# Tuning an antibody against a Paenibacillus nucleotidyltransferase domain

The starting design is an antibody Fv that sits across a largely helical face, and neighboring strands, of a nucleotidyltransferase domain-containing protein from Paenibacillus.

Target sequence: MQNIFEVAHTLVNHVRANFPEDIALIAYYGSYAQGTAAKRSDLDFFFIPATSDGYRASLQFVLEDISFDFWPISWERAERMAAFEEPQTTIIANCEILYVRSDEDCARFLKLRETTLQMSR

Starting design: VH: QVQLQQSGAELVKPGASVKLSCKASGYSFTASKFYWVKQRPGQGLEWIGEITTSSGITNFNEKFKSKATLTVDKSSSTAYMQLSSLTSEDSAVYYCTRWDFLRYWGQGTLVTVSA VL: DIQMTQSPASLSVSVGETVTITCRASENFPTIFAWYQQKQGKSPQLLVYAASYLADGVPSRFSGSGSGTQYSLKINSLQSEDFGSYYCQHKYVFHATFGGGTKLEIK

Co-folded model of the target and the binder:
Amino acid sequence: MQNIFEVAHTLVNHVRANFPEDIALIAYYGSYAQGTAAKRSDLDFFFIPATSDGYRASLQFVLEDISFDFWPISWERAERMAAFEEPQTTIIANCEILYVRSDEDCARFLKLRETTLQMSR
Amino acid sequence: QVQLQQSGAELVKPGASVKLSCKASGYSFTASKFYWVKQRPGQGLEWIGEITTSSGITNFNEKFKSKATLTVDKSSSTAYMQLSSLTSEDSAVYYCTRWDFLRYWGQGTLVTVSA
Amino acid sequence: DIQMTQSPASLSVSVGETVTITCRASENFPTIFAWYQQKQGKSPQLLVYAASYLADGVPSRFSGSGSGTQYSLKINSLQSEDFGSYYCQHKYVFHATFGGGTKLEIK
């Protein structure tokens, strides 16, 4: 719990300092299990680039011997994922949003999540 | 037409347990999370925790981690919350909700803990 | 965890007045923020999502604003059906945190 706040702060601050216009959204997915020895190996961060320069924000980092990825999902790919046209559709439905560049970007993403809810029927 | 239908009111004794249900309809049960919220009489809203319906993975407000257990039954599209070791502090209305900004709310279940 | 301080705790106002309710987050995180209305005896209802977007069916006299640690809900030209309780919510990481609420009463 506490470690995820620190990681989230670090990533958000990195993006705000270095990519203020280029990243529409940051989120993470997987679970932060209350584990005995479990680390954050199944917990990854993604971002949605707003510009082609935004793709340069990709990185890997280590905290307390746990490796984390921070990787891009384009709006177009997120749309296909939400429509069940790609693998990993649960990432869109179940991720947690950490940062949005604007209210518009936030609302756009939330509409994709609503699409995921409706596609089952 | 997303709908969340919660189980009926409960009157229980201190020290007992109670299991509340929340049945979802009108959308994919497995493509979302359920959230649970507590409201004591005349008080504000408290987030209890959440469960990811596809995996069953839970996250809790630390205050409720030893009090509440969350489960789902995919075949009946129903989420459950069990409250254990009940005291008068657990007398409240309990809501299930869904979607990021808690867009869809059940009608609430009143739990009254009375000696 | 993020603490939410909502003010005022209660407010007595007349129909037609303009009301502002504020919430302050203990930490500066971007706009994952919502406002809810709860009428007596009812479930809460979403008013504003993504800090400034009105939920479907919410009258345009409601507006949300703010970013970082400061958020506001404004009700212009208050109507009799607007009385009730209002809650802000900040959602971050694995937690949703509600403000303490504002009870809006008719004067």

Numbering runs sequentially along each chain. The heavy-chain CDR-H3 loop lies along the target helix bearing Leu110, Arg113, Glu114 and Leu117, while heavy-chain Lys33 reaches target Asn94 and Glu96. The light-chain loops stretch from target Phe5 to Ala107.

All structures and outcomes here are model predictions, with no experimental test behind them. Each step is built on, and compared with, the incumbent, the best design so far.

## 1. What does heavy-chain W99Y do?

Result: W99Y is expected to make little difference, so the incumbent stays. In CDR-H3, Trp99 rests against target Leu110, Glu114 and Leu117. Tyrosine covers Arg113, Glu114 and Leu117 and hydrogen-bonds to the backbone of Leu110 and Glu114. These polar bonds may offset the smaller ring.

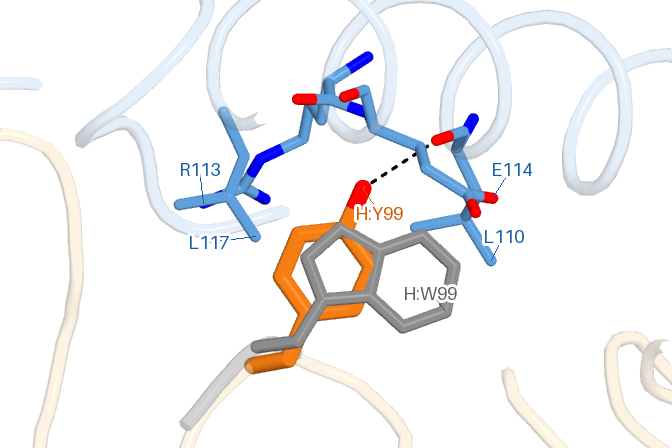
Heavy-chain W99Y beside target Leu110, Arg113, Glu114 and Leu117, with the old side chain gray, the new one orange and target residues blue. Each close-up shows one of several predicted models, with close polar atoms joined by dashes; the text goes by what most predictions agree on, which may be fewer bonds.

## 2. How does light-chain A50G fare?

Result: A50G is strongly disfavored by the calculation and is dropped. Ala50, in CDR-L2, touches target Cys106; with glycine, the antibody cannot be placed reliably. Removing the methyl group may leave a gap and loosen the loop.

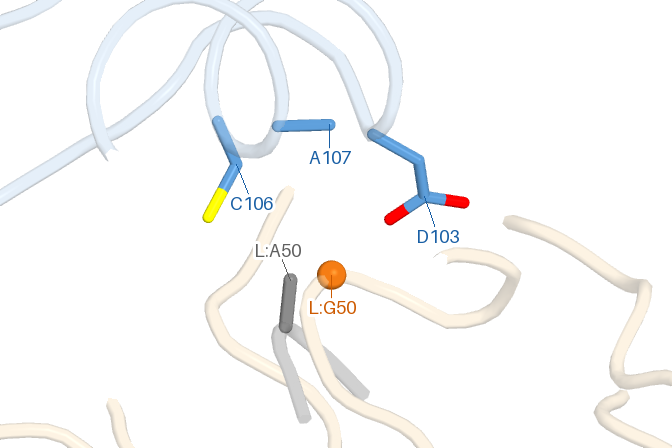
Light-chain A50G near target Asp103, Cys106 and Ala107.

## 3. What about heavy-chain D100Y with light-chain I32L and A50H?

Result: The trio is expected to hurt badly and is discarded. In the incumbent, heavy-chain Asp100 forms a salt bridge with target Arg113, despite lying near the like-charged Glu96. Light-chain Ile32 and Ala50 meet target Ile97 and Cys106, respectively.

The variant has no dependable binding mode. Tyrosine removes the charge pairing and histidine could crowd the alanine's site, but neither can be singled out.

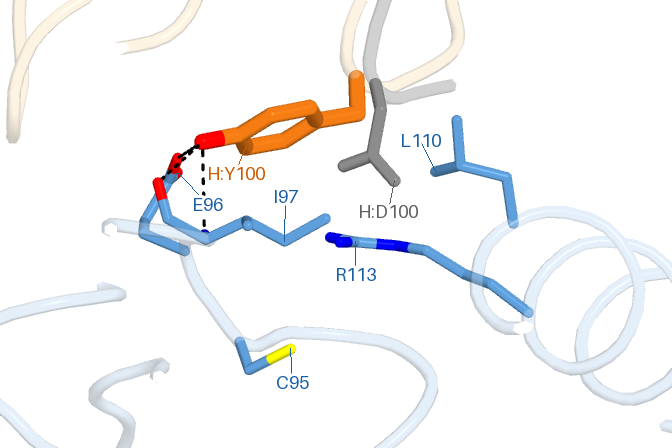
Heavy-chain D100Y with target Glu96, Ile97, Leu110 and Arg113.

## 4. What happens with heavy-chain D100W and light-chain Y53W?

Result: This pair is predicted to destabilize the complex severely, leaving the incumbent in place. Heavy-chain Asp100 again gives up its charge, while light-chain Tyr53, which lies over target Asp103, Glu104 and Ala107, becomes bulkier. No trustworthy arrangement emerges, and either tryptophan could be responsible.

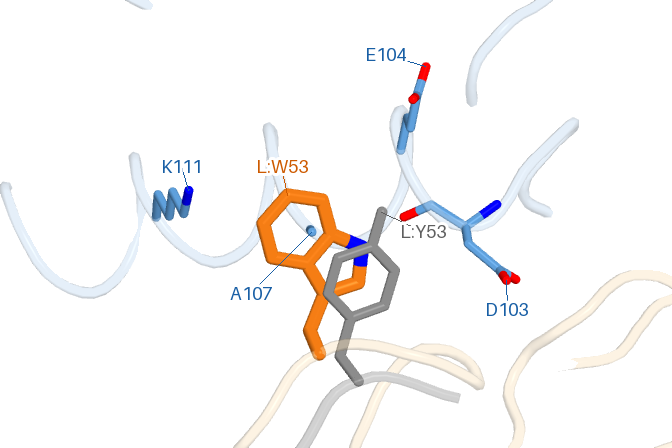
Light-chain Y53W near target Asp103, Glu104, Ala107 and Lys111.

## 5. What does light-chain T31V do?

Result: T31V is expected to help, and becomes the incumbent. Thr31, in CDR-L1, only grazes target Val100 and Asp103, whereas valine settles against Ile97. Swapping a hydroxyl for a methyl keeps the branched shape and plausibly suits this hydrophobic strand. The antibody also repositions, and heavy-chain Tyr104 gains a hydrogen bond to target Glu114.

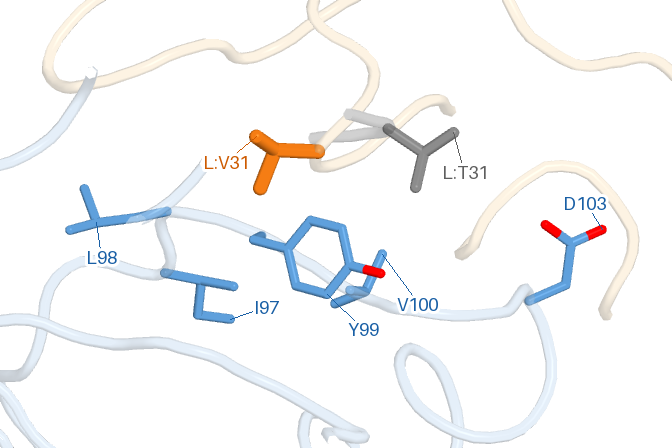
Light-chain T31V beside target Ile97, Leu98, Tyr99, Val100 and Asp103.

## 6. How do heavy-chain G26A and S54Q fare?

Result: The variant is expected to be a weaker binder and is set aside. Gly26, in CDR-H1, brushes target Leu117, and Ser54, in CDR-H2, hydrogen-bonds to target Asn94. Neither replacement keeps a consistent contact. Losing the Asn94 bond may matter, though alanine could also constrain its loop.

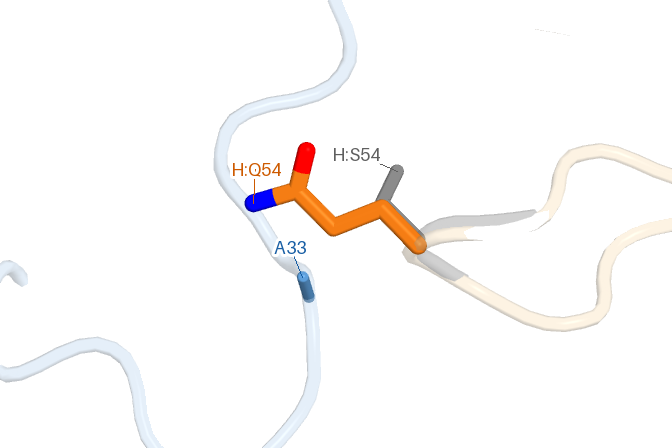
Heavy-chain S54Q near target Ala33, with the old binder superimposed on the new pose.

## 7. What about heavy-chain S32F and F101M?

Result: The calculation heavily disfavors them, and neither is kept. Ser32 has a backbone hydrogen bond to target Asn94; phenylalanine instead leans on Leu117. Methionine retains Phe101's contact with target Leu110 and adds Glu114.

The antibody moves, however, and heavy-chain Ser54 and Tyr104 lose their hydrogen bonds. New light-chain contacts with target His9 and Arg16 apparently do not compensate.

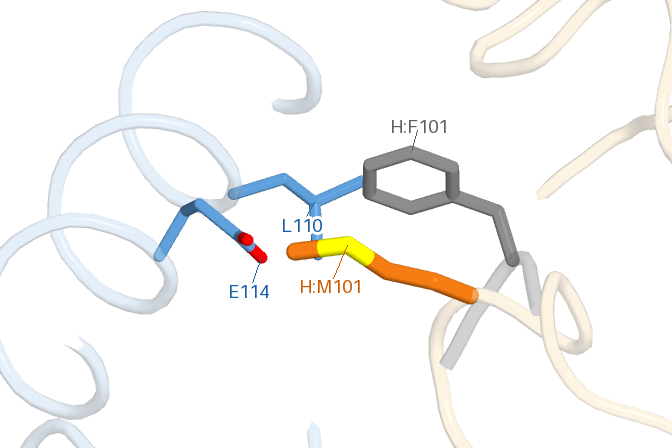
Heavy-chain F101M beside target Leu110 and Glu114.

## 8. What happens with light-chain Y53V?

Result: Y53V is expected to hurt considerably and is rejected. Where tyrosine spans target Asp103, Glu104 and Ala107, valine just skims Ala107. The antibody shifts, and heavy-chain Ser54 trades target Asn94 for the Gln34 backbone. A short side chain seems unable to replace the broad ring.

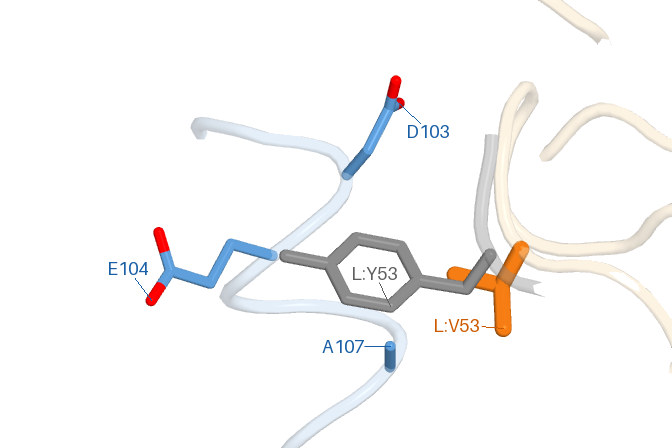
Light-chain Y53V with target Asp103, Glu104 and Ala107.

## 9. What does light-chain Y53R do?

Result: A much weaker binder is predicted, so Tyr53 stays. Arginine might seem a match for target Asp103 and Glu104, but it contacts only Ala107. The antibody shifts here too, losing heavy-chain hydrogen bonds to target Asn94 and Glu114. Together with valine, this suggests that tyrosine's shape matters more than opposite charge.

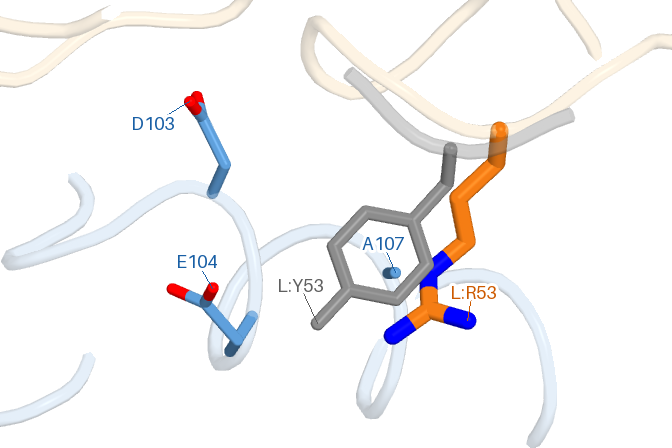
Light-chain Y53R with target Asp103, Glu104 and Ala107.

## 10. How do heavy-chain Y27L and D100F fare?

Result: They are predicted to destabilize the complex greatly and are not retained. Leucine replaces the ring lying against target Leu117, phenylalanine cannot form the salt bridge to target Arg113, and the docking becomes uncertain. Every aromatic tried at heavy-chain position 100 fares poorly, which points to the aspartate, although other substitutions always accompany it.

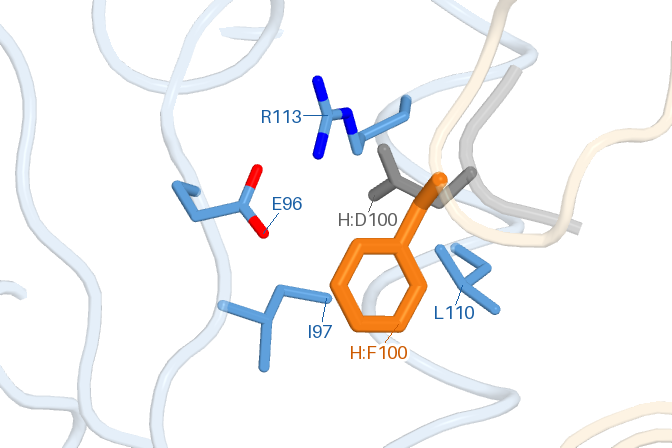
Heavy-chain D100F near target Glu96, Ile97, Leu110 and Arg113.

## 11. What about heavy-chain A31L and L102A?

Result: The pair is favored by the calculation and joins T31V in the new incumbent. Ala31 makes only glancing contacts, while leucine nestles against target Thr90, Ala93 and Thr116, probably filling spare room between helices. Position 102 has no lasting contact before or after, though an indirect contribution is possible. Heavy-chain Ser28 also gains a backbone hydrogen bond to target Ser120, and heavy-chain Arg98 meets target Leu117.

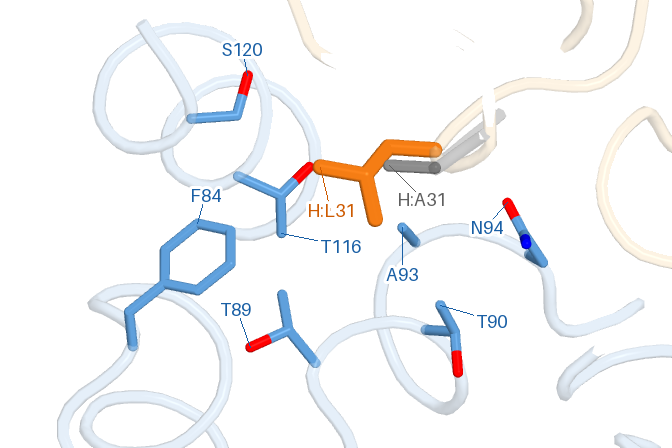
Heavy-chain A31L among target Phe84, Thr90, Ala93, Asn94 and Thr116.

## 12. What happens with heavy-chain G26M plus light-chain Y49D and Y92W?

Result: The combination is expected to hurt, and the incumbent holds. Light-chain Tyr92 scarcely reaches target Glu96, while tryptophan contacts Ala8, His9 and Leu98 and hydrogen-bonds to the Leu98 backbone.

Against that, light-chain framework position 49 loses target Ala107, and heavy-chain Met26 finds no regular partner where glycine grazed target Arg121. Heavy-chain backbone bonds to target Asn94 and Ser120 also disappear, although heavy-chain Lys33 picks up Asn94. The losses seem to outweigh the gains, leaving tryptophan's own value unknown.

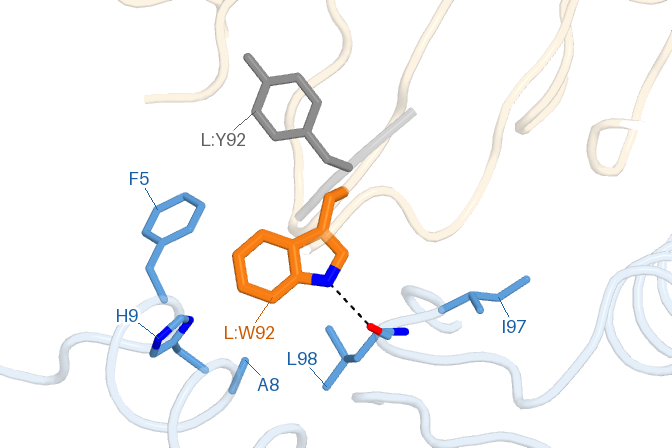
Light-chain Y92W beside target Phe5, Ala8, His9, Ile97 and Leu98.

## 13. What do heavy-chain T30Q and S32E do?

Result: These substitutions are strongly disfavored by the calculation and are left behind. Thr30 and Ser32 both make backbone hydrogen bonds to target Asn94. Glutamine has no persistent contact, glutamate only brushes target Leu117, and light-chain Phe94 loses target Glu96. Larger side chains may disturb backbone bonds by reshaping CDR-H1, which would also fit the S32F variant.

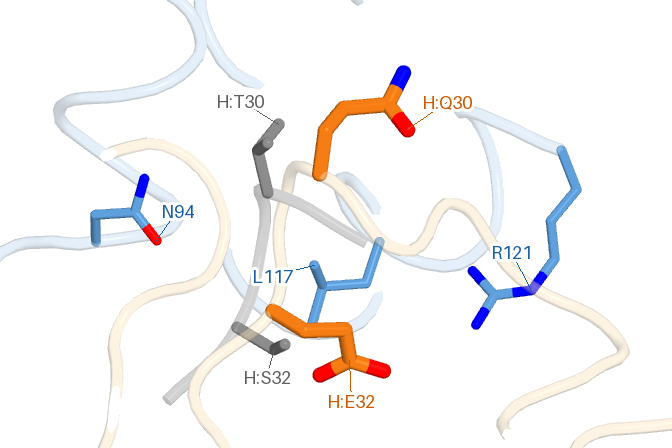
Heavy-chain S32E and T30Q near target Asn94, Leu117 and Arg121.

## 14. How do heavy-chain S54E and R103A fare with light-chain F29S?

Result: This design is expected to be a stronger binder and takes over as incumbent. Heavy-chain Glu54 keeps serine's hydrogen bond to target Asn94 and also touches and hydrogen-bonds to Thr90. Its carboxylate may suit these partners better than the amide of glutamine did.

Meanwhile, heavy-chain R103A removes a salt bridge to target Glu114, and light-chain F29S gives up target His9. The contacts do not show why these losses are tolerated, and credit belongs to the set.

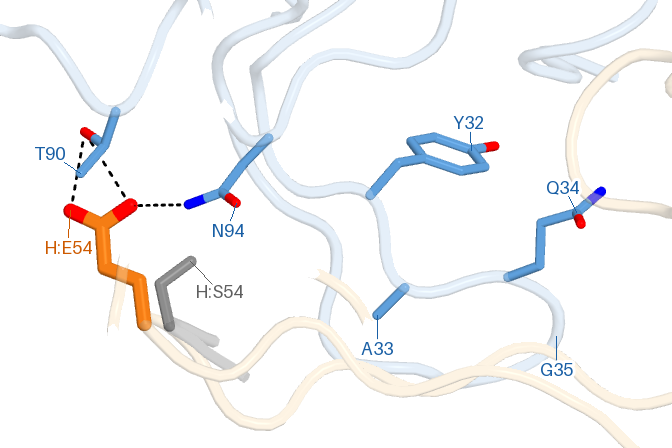
Heavy-chain S54E with target Tyr32, Ala33, Gln34, Gly35, Thr90 and Asn94.

## The resulting design

The best design overall comes from step 14. It carries heavy-chain A31L, S54E, L102A and R103A with light-chain F29S and T31V. It is predicted to bind far better than the start, with a confidently modelled interface.

Final design: VH: QVQLQQSGAELVKPGASVKLSCKASGYSFTLSKFYWVKQRPGQGLEWIGEITTESGITNFNEKFKSKATLTVDKSSSTAYMQLSSLTSEDSAVYYCTRWDFAAYWGQGTLVTVSA VL: DIQMTQSPASLSVSVGETVTITCRASENSPVIFAWYQQKQGKSPQLLVYAASYLADGVPSRFSGSGSGTQYSLKINSLQSEDFGSYYCQHKYVFHATFGGGTKLEIK

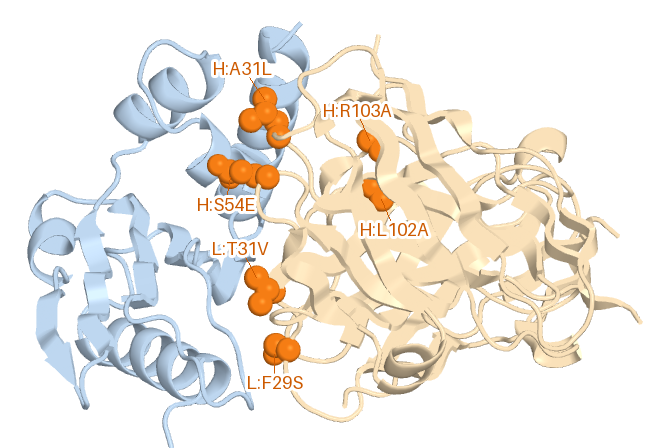
The whole final complex, with the target pale blue, the binder pale orange and side chains that differ from the start as orange spheres.

## What this target wants

The predictions favor well-fitted hydrophobic side chains: valine at light-chain 31 against target Ile97 and Leu98, and leucine at heavy-chain 31 among target Phe84, Thr90, Ala93 and Thr116. They also favor keeping light-chain Ala50 against target Cys106 and Tyr53 across target Asp103, Glu104 and Ala107. Heavy-chain 99 accepts tryptophan or tyrosine.

The preferred polar arrangement, inferred from combined substitutions, has small heavy-chain Thr30 and Ser32, together with Glu54, bonded to target Asn94, and heavy-chain Asp100 paired with target Arg113. Heavy-chain Lys33 and light-chain Lys91 balance target Glu96.

The calculations argue against glycine at light-chain 50 and valine or arginine at light-chain 53. Less certainly, they discourage aromatics at heavy-chain 100 and larger residues at heavy-chain 26, 30 and 32.